# Side-chain edits in a minibinder against ribosomal protein uL30m

The target is large ribosomal subunit protein uL30m.

Target sequence: MLPSSSRLSAPTHHLITLLRAPIGLPPVASRTLESLGLYRRHQSVLHRFDPTVAGKILRVKELVGVRNVSEEEGNRAIWMSTRGRKEGSGVEVSGRAYGGGKGAEA

Starting binder sequence: SEREVRYYVLYALLMMPGMRRKVGVSKEDVDPENFDSYEDLVNYVMRKRGLSFDQLFAIAEEFLAEAAAAG

Predicted structure:
């Protein structure tokens, strides 16, 4: 069966994900990524539709993935990406790292 | 892929009145609520204006260059 919703939400932002490091490329590629806010592979950033942003995306098109999303959808995607990369202290399996655990290995 | 990146950029630019003016389409021609996908919207514009993907993209590059020069 097809999905029940066939209409797109009206997207207003680019969700840009760095997929490949700019190794071996001219310095303009690295500067472009930094101006977009992209410093690490698999990092995602959200930018509103803008000609300047579009030009930057095209300059690095072989290095990034792009989706057109609403602001809410984009913020959710970035939150999920950050949370899923490496969980810190909040949701980890903590049986050993937690305070009172000494001699637990038996 | 690079092709998908160009496609998403084209879609975003068509939401801008300056780009629509260069292409020769109205706001109603590119209303996202009338289309099932981003591809369908861009394909419609191409068919309506008799443009190939590369021709539409060349118009987009022209628009971007003009926006940069105006800044």
């Amino acid at each position: 069966m097809l999905p029940s919703s066939s209409r797109l939400s009206a997207p207003t932002h680019h969700l840009i994900t760095l997929l490949r490091a700019p190794i071996g490329l001219p310095p303009v590629a690295s500067r472009t990524l930094e101006s977009l806010g992209l410093y690490r592979r698999h990092q995602s950033v959200l930018h509103r539709f803008d000609p300047t942003v579009a030009g930057k995306i095209l300059r690095v098109k072989e290095l990034v993935g792009v989706r057109n999303v609403s602001e809410e959808e984009g913020n959710r995607a970035i939150w999920m990406s950050t949370r899923g990369r490496k969980e810190g202290s909040g949701v980890e399996v903590s049986g050993r790292a937690y305070g009172g655990g000494k001699g637990a290995e038996a | 892929s690079e092709r998908e990146v160009r496609y998403y950029v084209l879609y975003a630019l068509l939401m801008m009145p300056g780009m629509r003016r260069k292409v020769g389409v109205s706001k109603e021609d590119v209303d996202p609520e009338n289309f099932d996908s981003y591809e369908d919207l861009v394909n419609y514009v191409m068919r309506k204006r008799g443009l190939s993907f590369d021709q539409l993209f060349a118009i987009a590059e022209e628009f971007l260059a003009e926006a940069a020069a105006a800044g």

All structures and outcomes here are computed predictions, with no binding measurements behind them.

## Arg21Glu/Ala67Met

The mutant bearing Arg21Glu/Ala67Met is predicted to perform like the template, meaning the best design so far, here the starting binder. Binder position 21, in helix 2, makes no lasting target contact with either charge. In helix 4, Met67 rests on target Pro51 just as alanine does. Neither edit is kept.

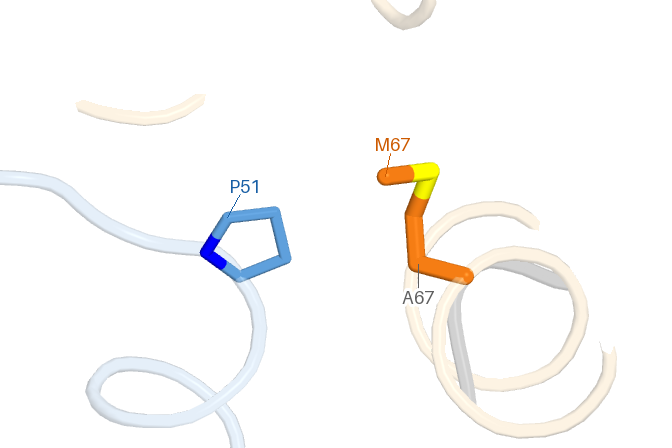
Ala67Met beside target Pro51, with the old side chain gray, the new one orange and the target blue. These views use one predicted model apiece and draw its polar contacts as dashes; the text follows the consensus of the predictions, so the two can differ.

## Ala12Leu

The Ala12Leu edit seems to hurt predicted binding. In the template, Ala12 of helix 1 lies against target Phe49, whereas the mutant cannot be placed reliably on the target. The space probably suits a methyl group better than a larger, branched side chain, and alanine stays.

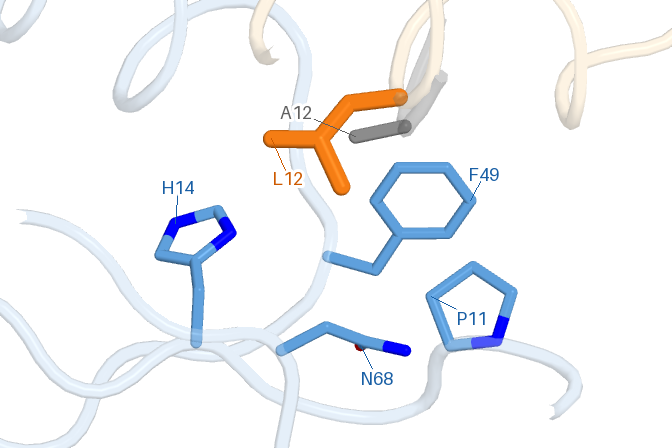
Ala12Leu with target Pro11, His14, Phe49 and Asn68.

## Val5Glu

For Val5Glu, the predicted binding outlook is strongly negative. The binder's Val5, in helix 1, contacts target Lys61 and Val66, and glutamate leaves no trustworthy binding arrangement. A nearby lysine might seem to invite an acid, but valine probably uses the lysine's hydrocarbon stem, where burying a carboxylate would be costly.

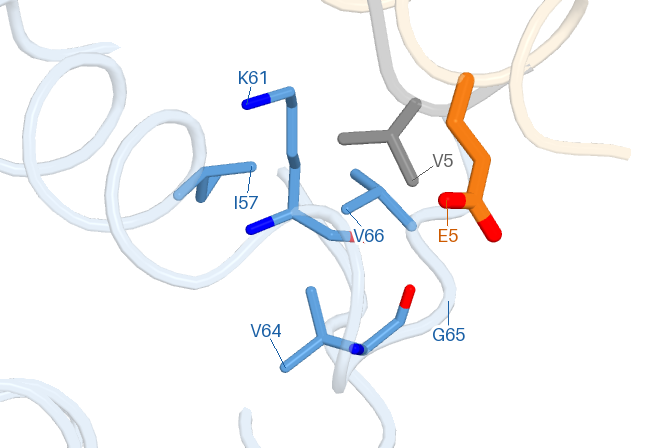
Val5Glu among target Ile57, Lys61, Val64 and Val66.

## Phe57Tyr

Following Phe57Tyr, the target is expected to be bound about as well as by the template. Either ring on binder helix 4 leans against target Leu58. The added hydroxyl gains no hydrogen bond to the target, and phenylalanine is retained.

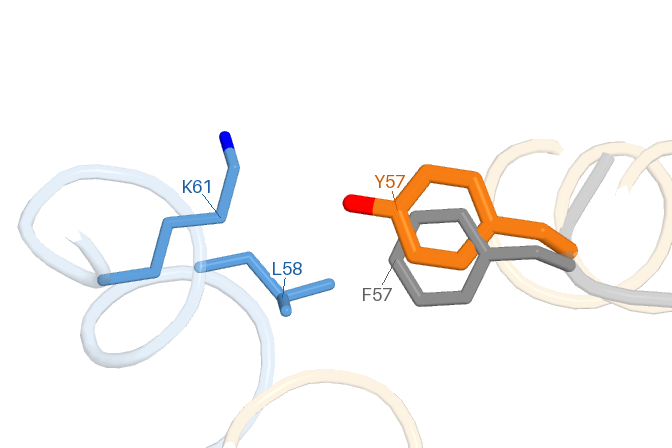
Phe57Tyr near target Leu58 and Lys61.

## Leu13Ile

In short, Leu13Ile likely leaves binding unchanged. Both isomers reach target Ala54 from binder helix 1, suggesting that either nonpolar shape serves. The binder's Tyr8 loses its contact with target Arg67 at no evident cost. The template keeps leucine.

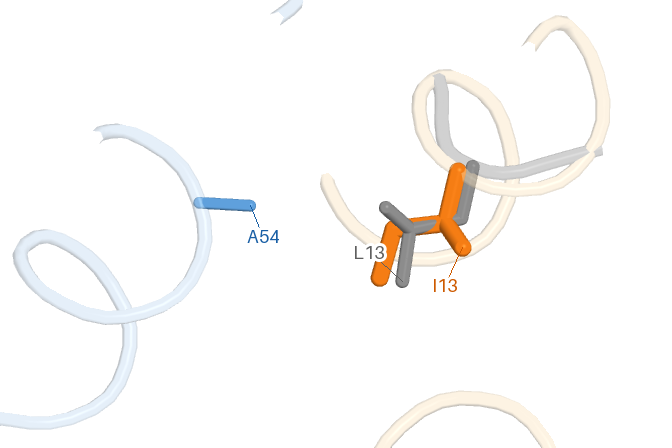
Leu13Ile beside target Ala54.

## Ala12Trp

Engineered into the template, Ala12Trp is predicted to loosen binding. Alanine's contact with target Phe49 gives way to an uncertain placement of the whole binder. An indole could in principle stack on phenylalanine, but, as with leucine, there appears to be too little room.

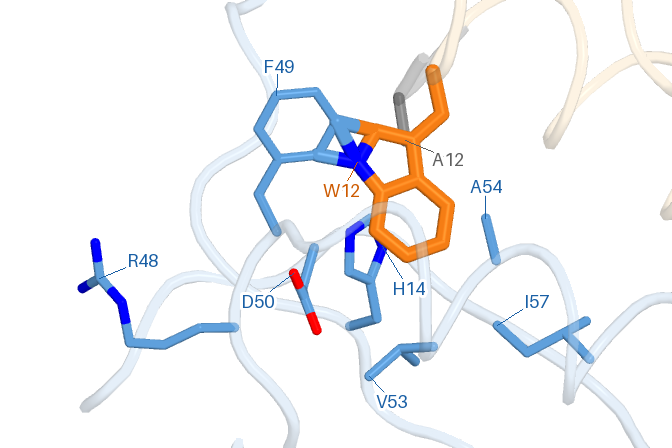
Ala12Trp with target His14, Phe49, Val53, Ala54 and Ile57.

## Val9Met

The binder bearing Val9Met is predicted to fall far short of the template. Its original Val9, in helix 1, nestles against Ile57 and Leu58 on a target helix, and no dependable complex emerges with methionine. Both side chains are nonpolar, so length and shape are the likelier problem.

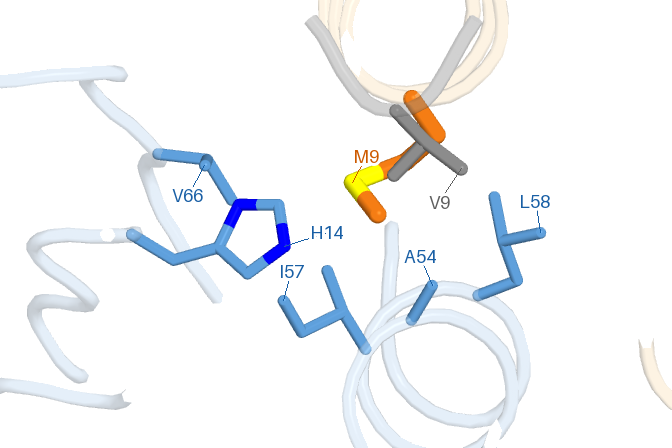
Val9Met among target Ala54, Ile57, Leu58 and Val66.

## Glu2Ser/Ala12Lys

The Glu2Ser/Ala12Lys pair seems to hurt predicted binding badly. The template's Glu2 touches target Lys61 and the like-charged Glu62, while its Ala12 meets target Phe49. Serine should remove that charge repulsion, yet the mutant has no well-defined position on the target. Lysine is the likelier culprit, given the other large replacements for Ala12, although the two effects cannot be separated.

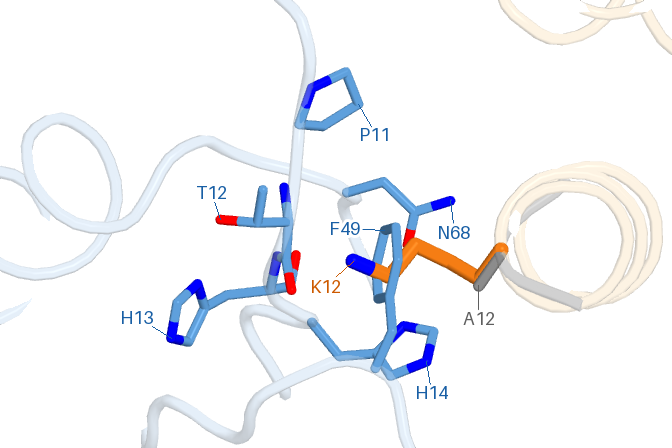
Ala12Lys laid onto the template's pose, near target Pro11, His14, Phe49 and Asn68.

## Val5Asp

With Val5Asp, the computed outlook for binding is much poorer. Valine's packing against target Lys61 and Val66 again gives way to an unreliable model. Acids of two different lengths fare alike, which suggests that the site objects to negative charge.

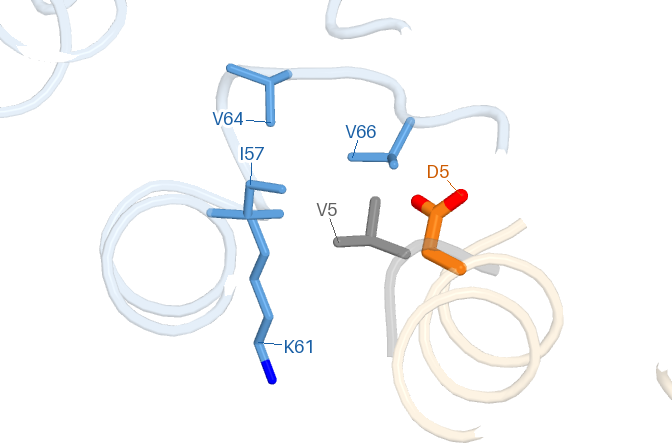
Val5Asp with target Ile57, Lys61, Val64 and Val66.

## Val9Trp

After Val9Trp, the target is expected to be bound far more weakly than by the template. Valine fits against target Ile57 and Leu58, but the tryptophan mutant finds no convincing fit. Together with methionine, this points to a snug site where extra bulk holds the helices apart.

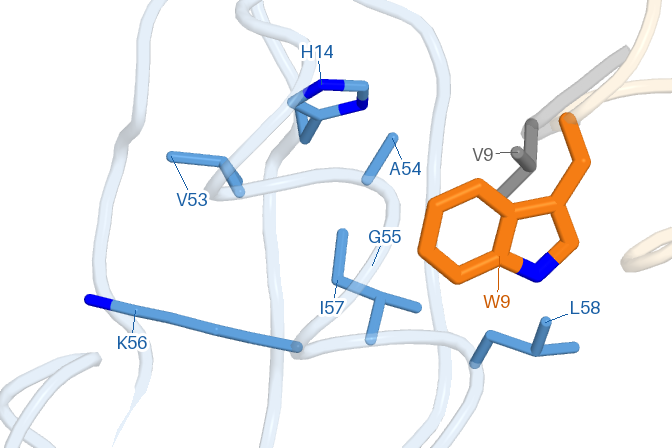
Val9Trp among target His14, Ala54, Ile57 and Leu58.

## Tyr38Gln

Put briefly, Tyr38Gln likely gives much better binding. In binder helix 3, Tyr38 contacts target Pro11 and Asn68 and hydrogen-bonds to the Asn68 backbone. Glutamine gives up the proline, keeps both Asn68 interactions and adds a hydrogen bond to that residue's side chain. A smaller polar group may simply fit here more easily than an aromatic ring. This mutant becomes the template.

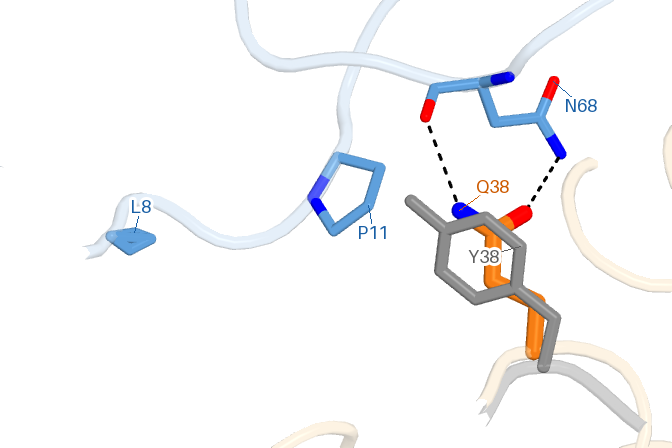
Tyr38Gln with target Leu8, Pro11 and Asn68.

## Tyr11His/Met16Gly

Built into the new template, Tyr11His/Met16Gly weakens predicted binding. In binder helix 1, histidine keeps tyrosine's contact with target Pro11 and hydrogen-bonds to target Asn68, but loses target Phe49. In the following loop, glycine gives up methionine's hold on target Phe49, Asp50 and Pro51. The binder's Pro32 gains a contact with target Pro11. Uncovering Phe49 plausibly outweighs the gains, though neither edit alone can be blamed.

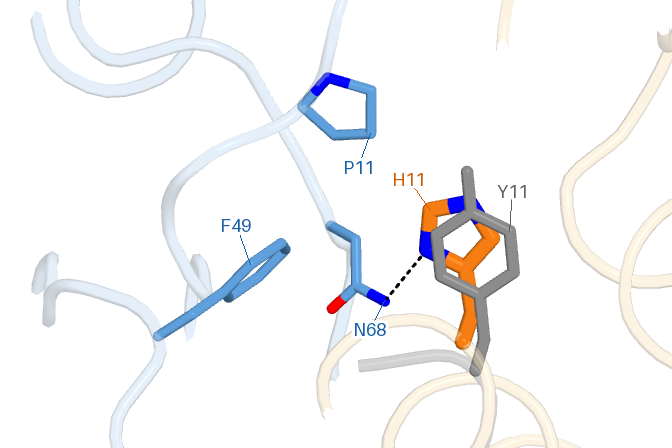
Tyr11His near target Pro11, Phe49 and Asn68.

## Tyr8Gln

The binder bearing Tyr8Gln is predicted to outperform the template. Either residue, in helix 1, lies against Val66 and Asn68 on a target strand and hydrogen-bonds to Asn68 through its own backbone. Glutamine adds bonds to both the backbone and side chain of Asn68. Its amide, both donor and acceptor, probably complements this polar site better. The edit is carried forward.

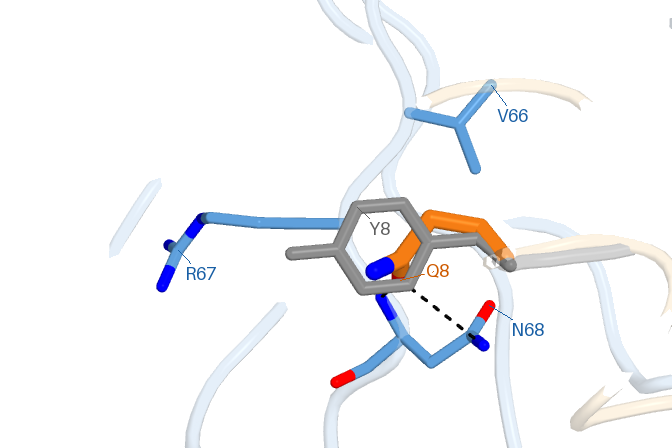
Tyr8Gln alongside target Val66, Arg67 and Asn68.

## Met15Leu/Met16Tyr

The Met15Leu/Met16Tyr pair appears to do great harm to modelled binding. At the end of binder helix 1, Leu15 still touches target Phe49. Binder Tyr16 keeps target Pro51 but trades packing on target Phe49 and Asp50 for a hydrogen bond to the Phe49 backbone. The binder's Leu64 also loses target Ala54. Flexible methionines may follow this loop's contour better, and both stay.

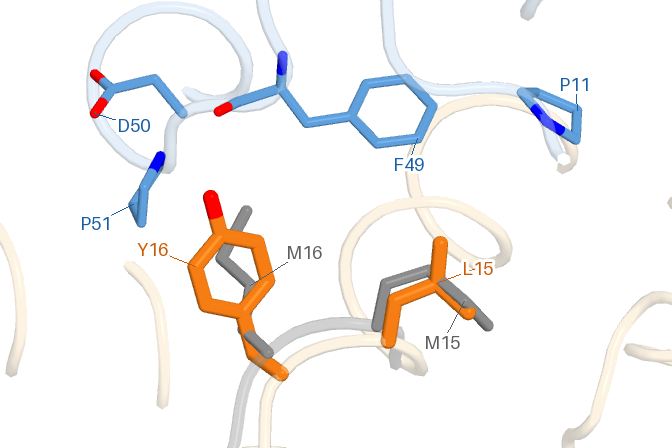
Met15Leu/Met16Tyr with target Pro11, Phe49, Asp50 and Pro51.

## Tyr11Ile

The binding forecast for Tyr11Ile is strongly negative. Tyrosine spans target Pro11 and Phe49, whereas isoleucine only grazes target Asn68. The binder's Gln38 also loses its packing and hydrogen bonds with Asn68, although its Pro32 gains target Pro11. A short, branched side chain apparently cannot replace the ring's reach.

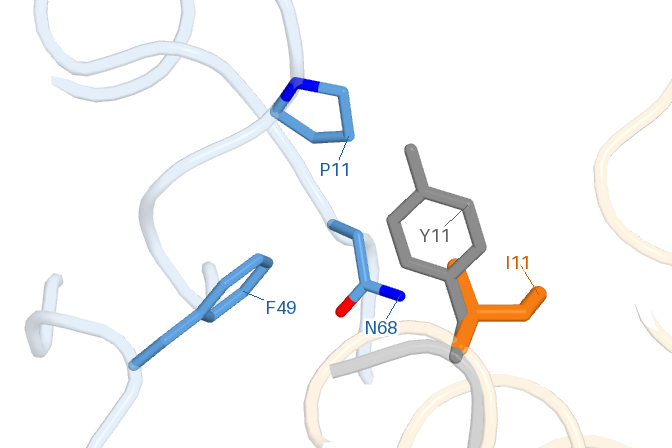
Tyr11Ile near target Pro11, Phe49 and Asn68.

## Arg6Met/Gly71Gln

Following Arg6Met/Gly71Gln, the target is expected to be bound better than by the template. In binder helix 1, both arginine and methionine lie against target Lys61, while the binder's terminal position 71 has no persistent contact either way. Methionine may preserve packing while removing a positive charge near the lysine, but the contacts do not establish which edit helps. Both join the template.

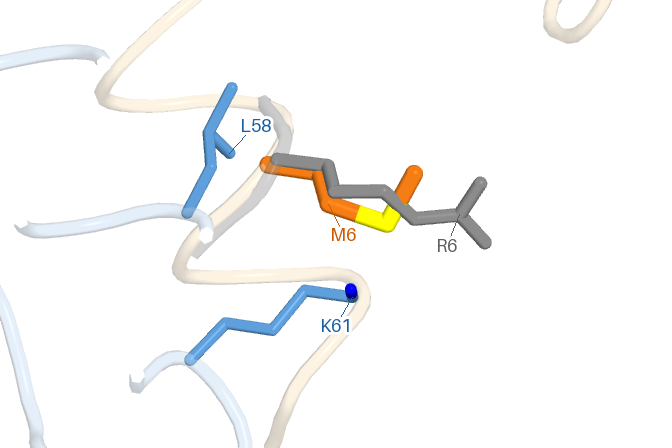
Arg6Met beside target Leu58 and Lys61.

## Gln38Asn

In brief, Gln38Asn likely makes no difference to binding. The shorter amide loses glutamine's hydrogen bonds to target Asn68 and only brushes that residue and target Pro11. The earlier gain at this position may therefore owe more to removing tyrosine than to adding a hydrogen bond. Glutamine remains.

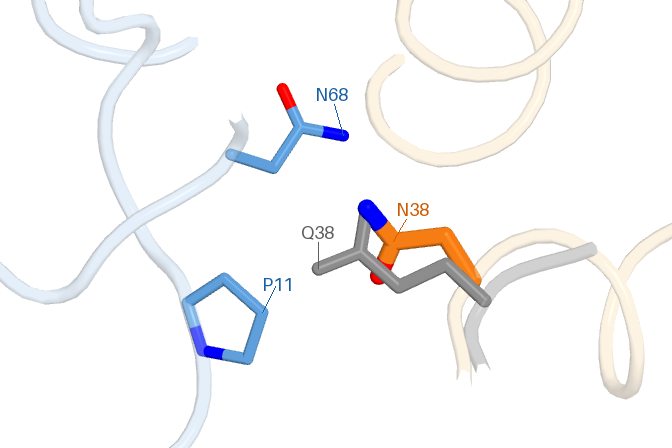
Gln38Asn with target Pro11 and Asn68.

## Met16Tyr

Introduced alone into the template, Met16Tyr is predicted to loosen binding. Tyrosine again touches target Pro51 and bonds to the target's Phe49 backbone, giving up packing on Phe49 and Asp50. Binder Met15 also loses target Phe49, and binder Leu64 loses target Ala54. The hydrogen bond seems poor compensation for this wider disruption.

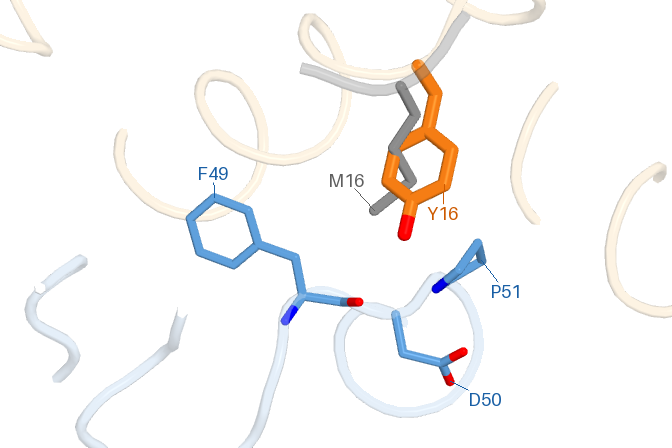
Met16Tyr against target Phe49, Asp50 and Pro51.

## Leu13Lys

The binder bearing Leu13Lys is predicted to perform far below the template. Leu13 now only skims target Ala54, yet lysine leaves the complex poorly defined. So light a contact does not explain the loss. Since isoleucine is tolerated, a charge may disturb nonpolar packing at the interface or within the binder.

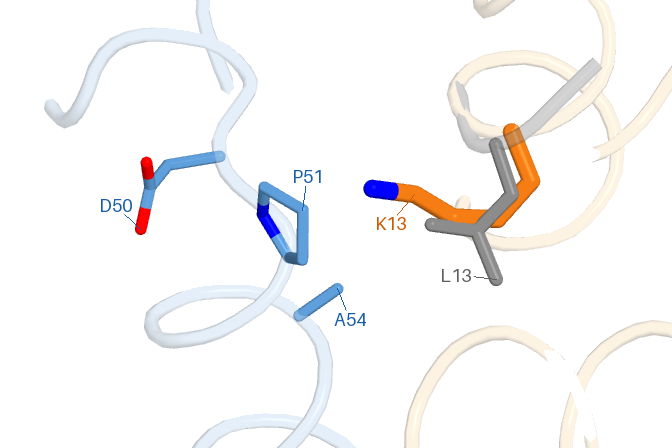
Leu13Lys near target Asp50, Pro51 and Ala54.

## The resulting design and the target's preferences

The best design overall carries Arg6Met/Tyr8Gln/Tyr38Gln/Gly71Gln. It is predicted to bind far better than the starting binder, with a confidently modelled interface.

Final binder sequence: SEREVMYQVLYALLMMPGMRRKVGVSKEDVDPENFDSQEDLVNYVMRKRGLSFDQLFAIAEEFLAEAAAAQ

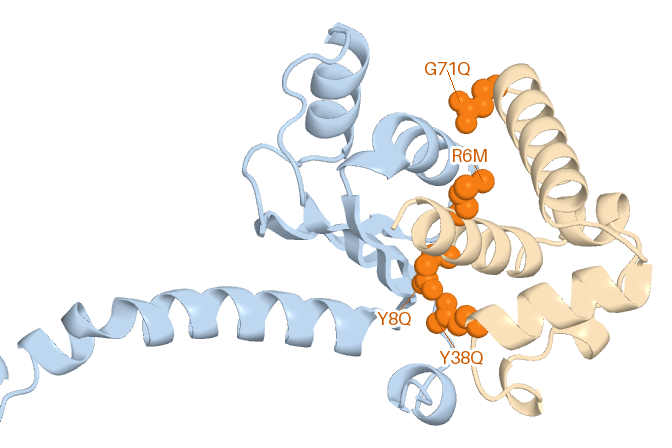
The final complex, with the target pale blue, the binder pale orange and side chains that differ from the start as orange spheres.

The predictions favor an interface carried by binder helix 1, with compact nonpolar residues at its center: Val5 against target Lys61 and Val66, Val9 against target Ile57 and Leu58, and Ala12 against target Phe49. Around that phenylalanine, they favor keeping the binder's aromatic Tyr11 and flexible Met16, with Met15 alongside. Binder helix 4 adds packing on target Pro51, Ala54 and Leu58 and tolerates the edits tried at positions 57 and 67.

Near target Asn68, the models prefer amides to tyrosine: glutamine at binder position 8, and glutamine or asparagine at 38. Methionine at binder position 6 is favored too, though tested only with Gln71. The binder edits they disfavor are acids at 5, added bulk at 9 or 12, isoleucine at 11, lysine at 13, and replacements at 16 that sacrifice packing, even in return for a hydrogen bond.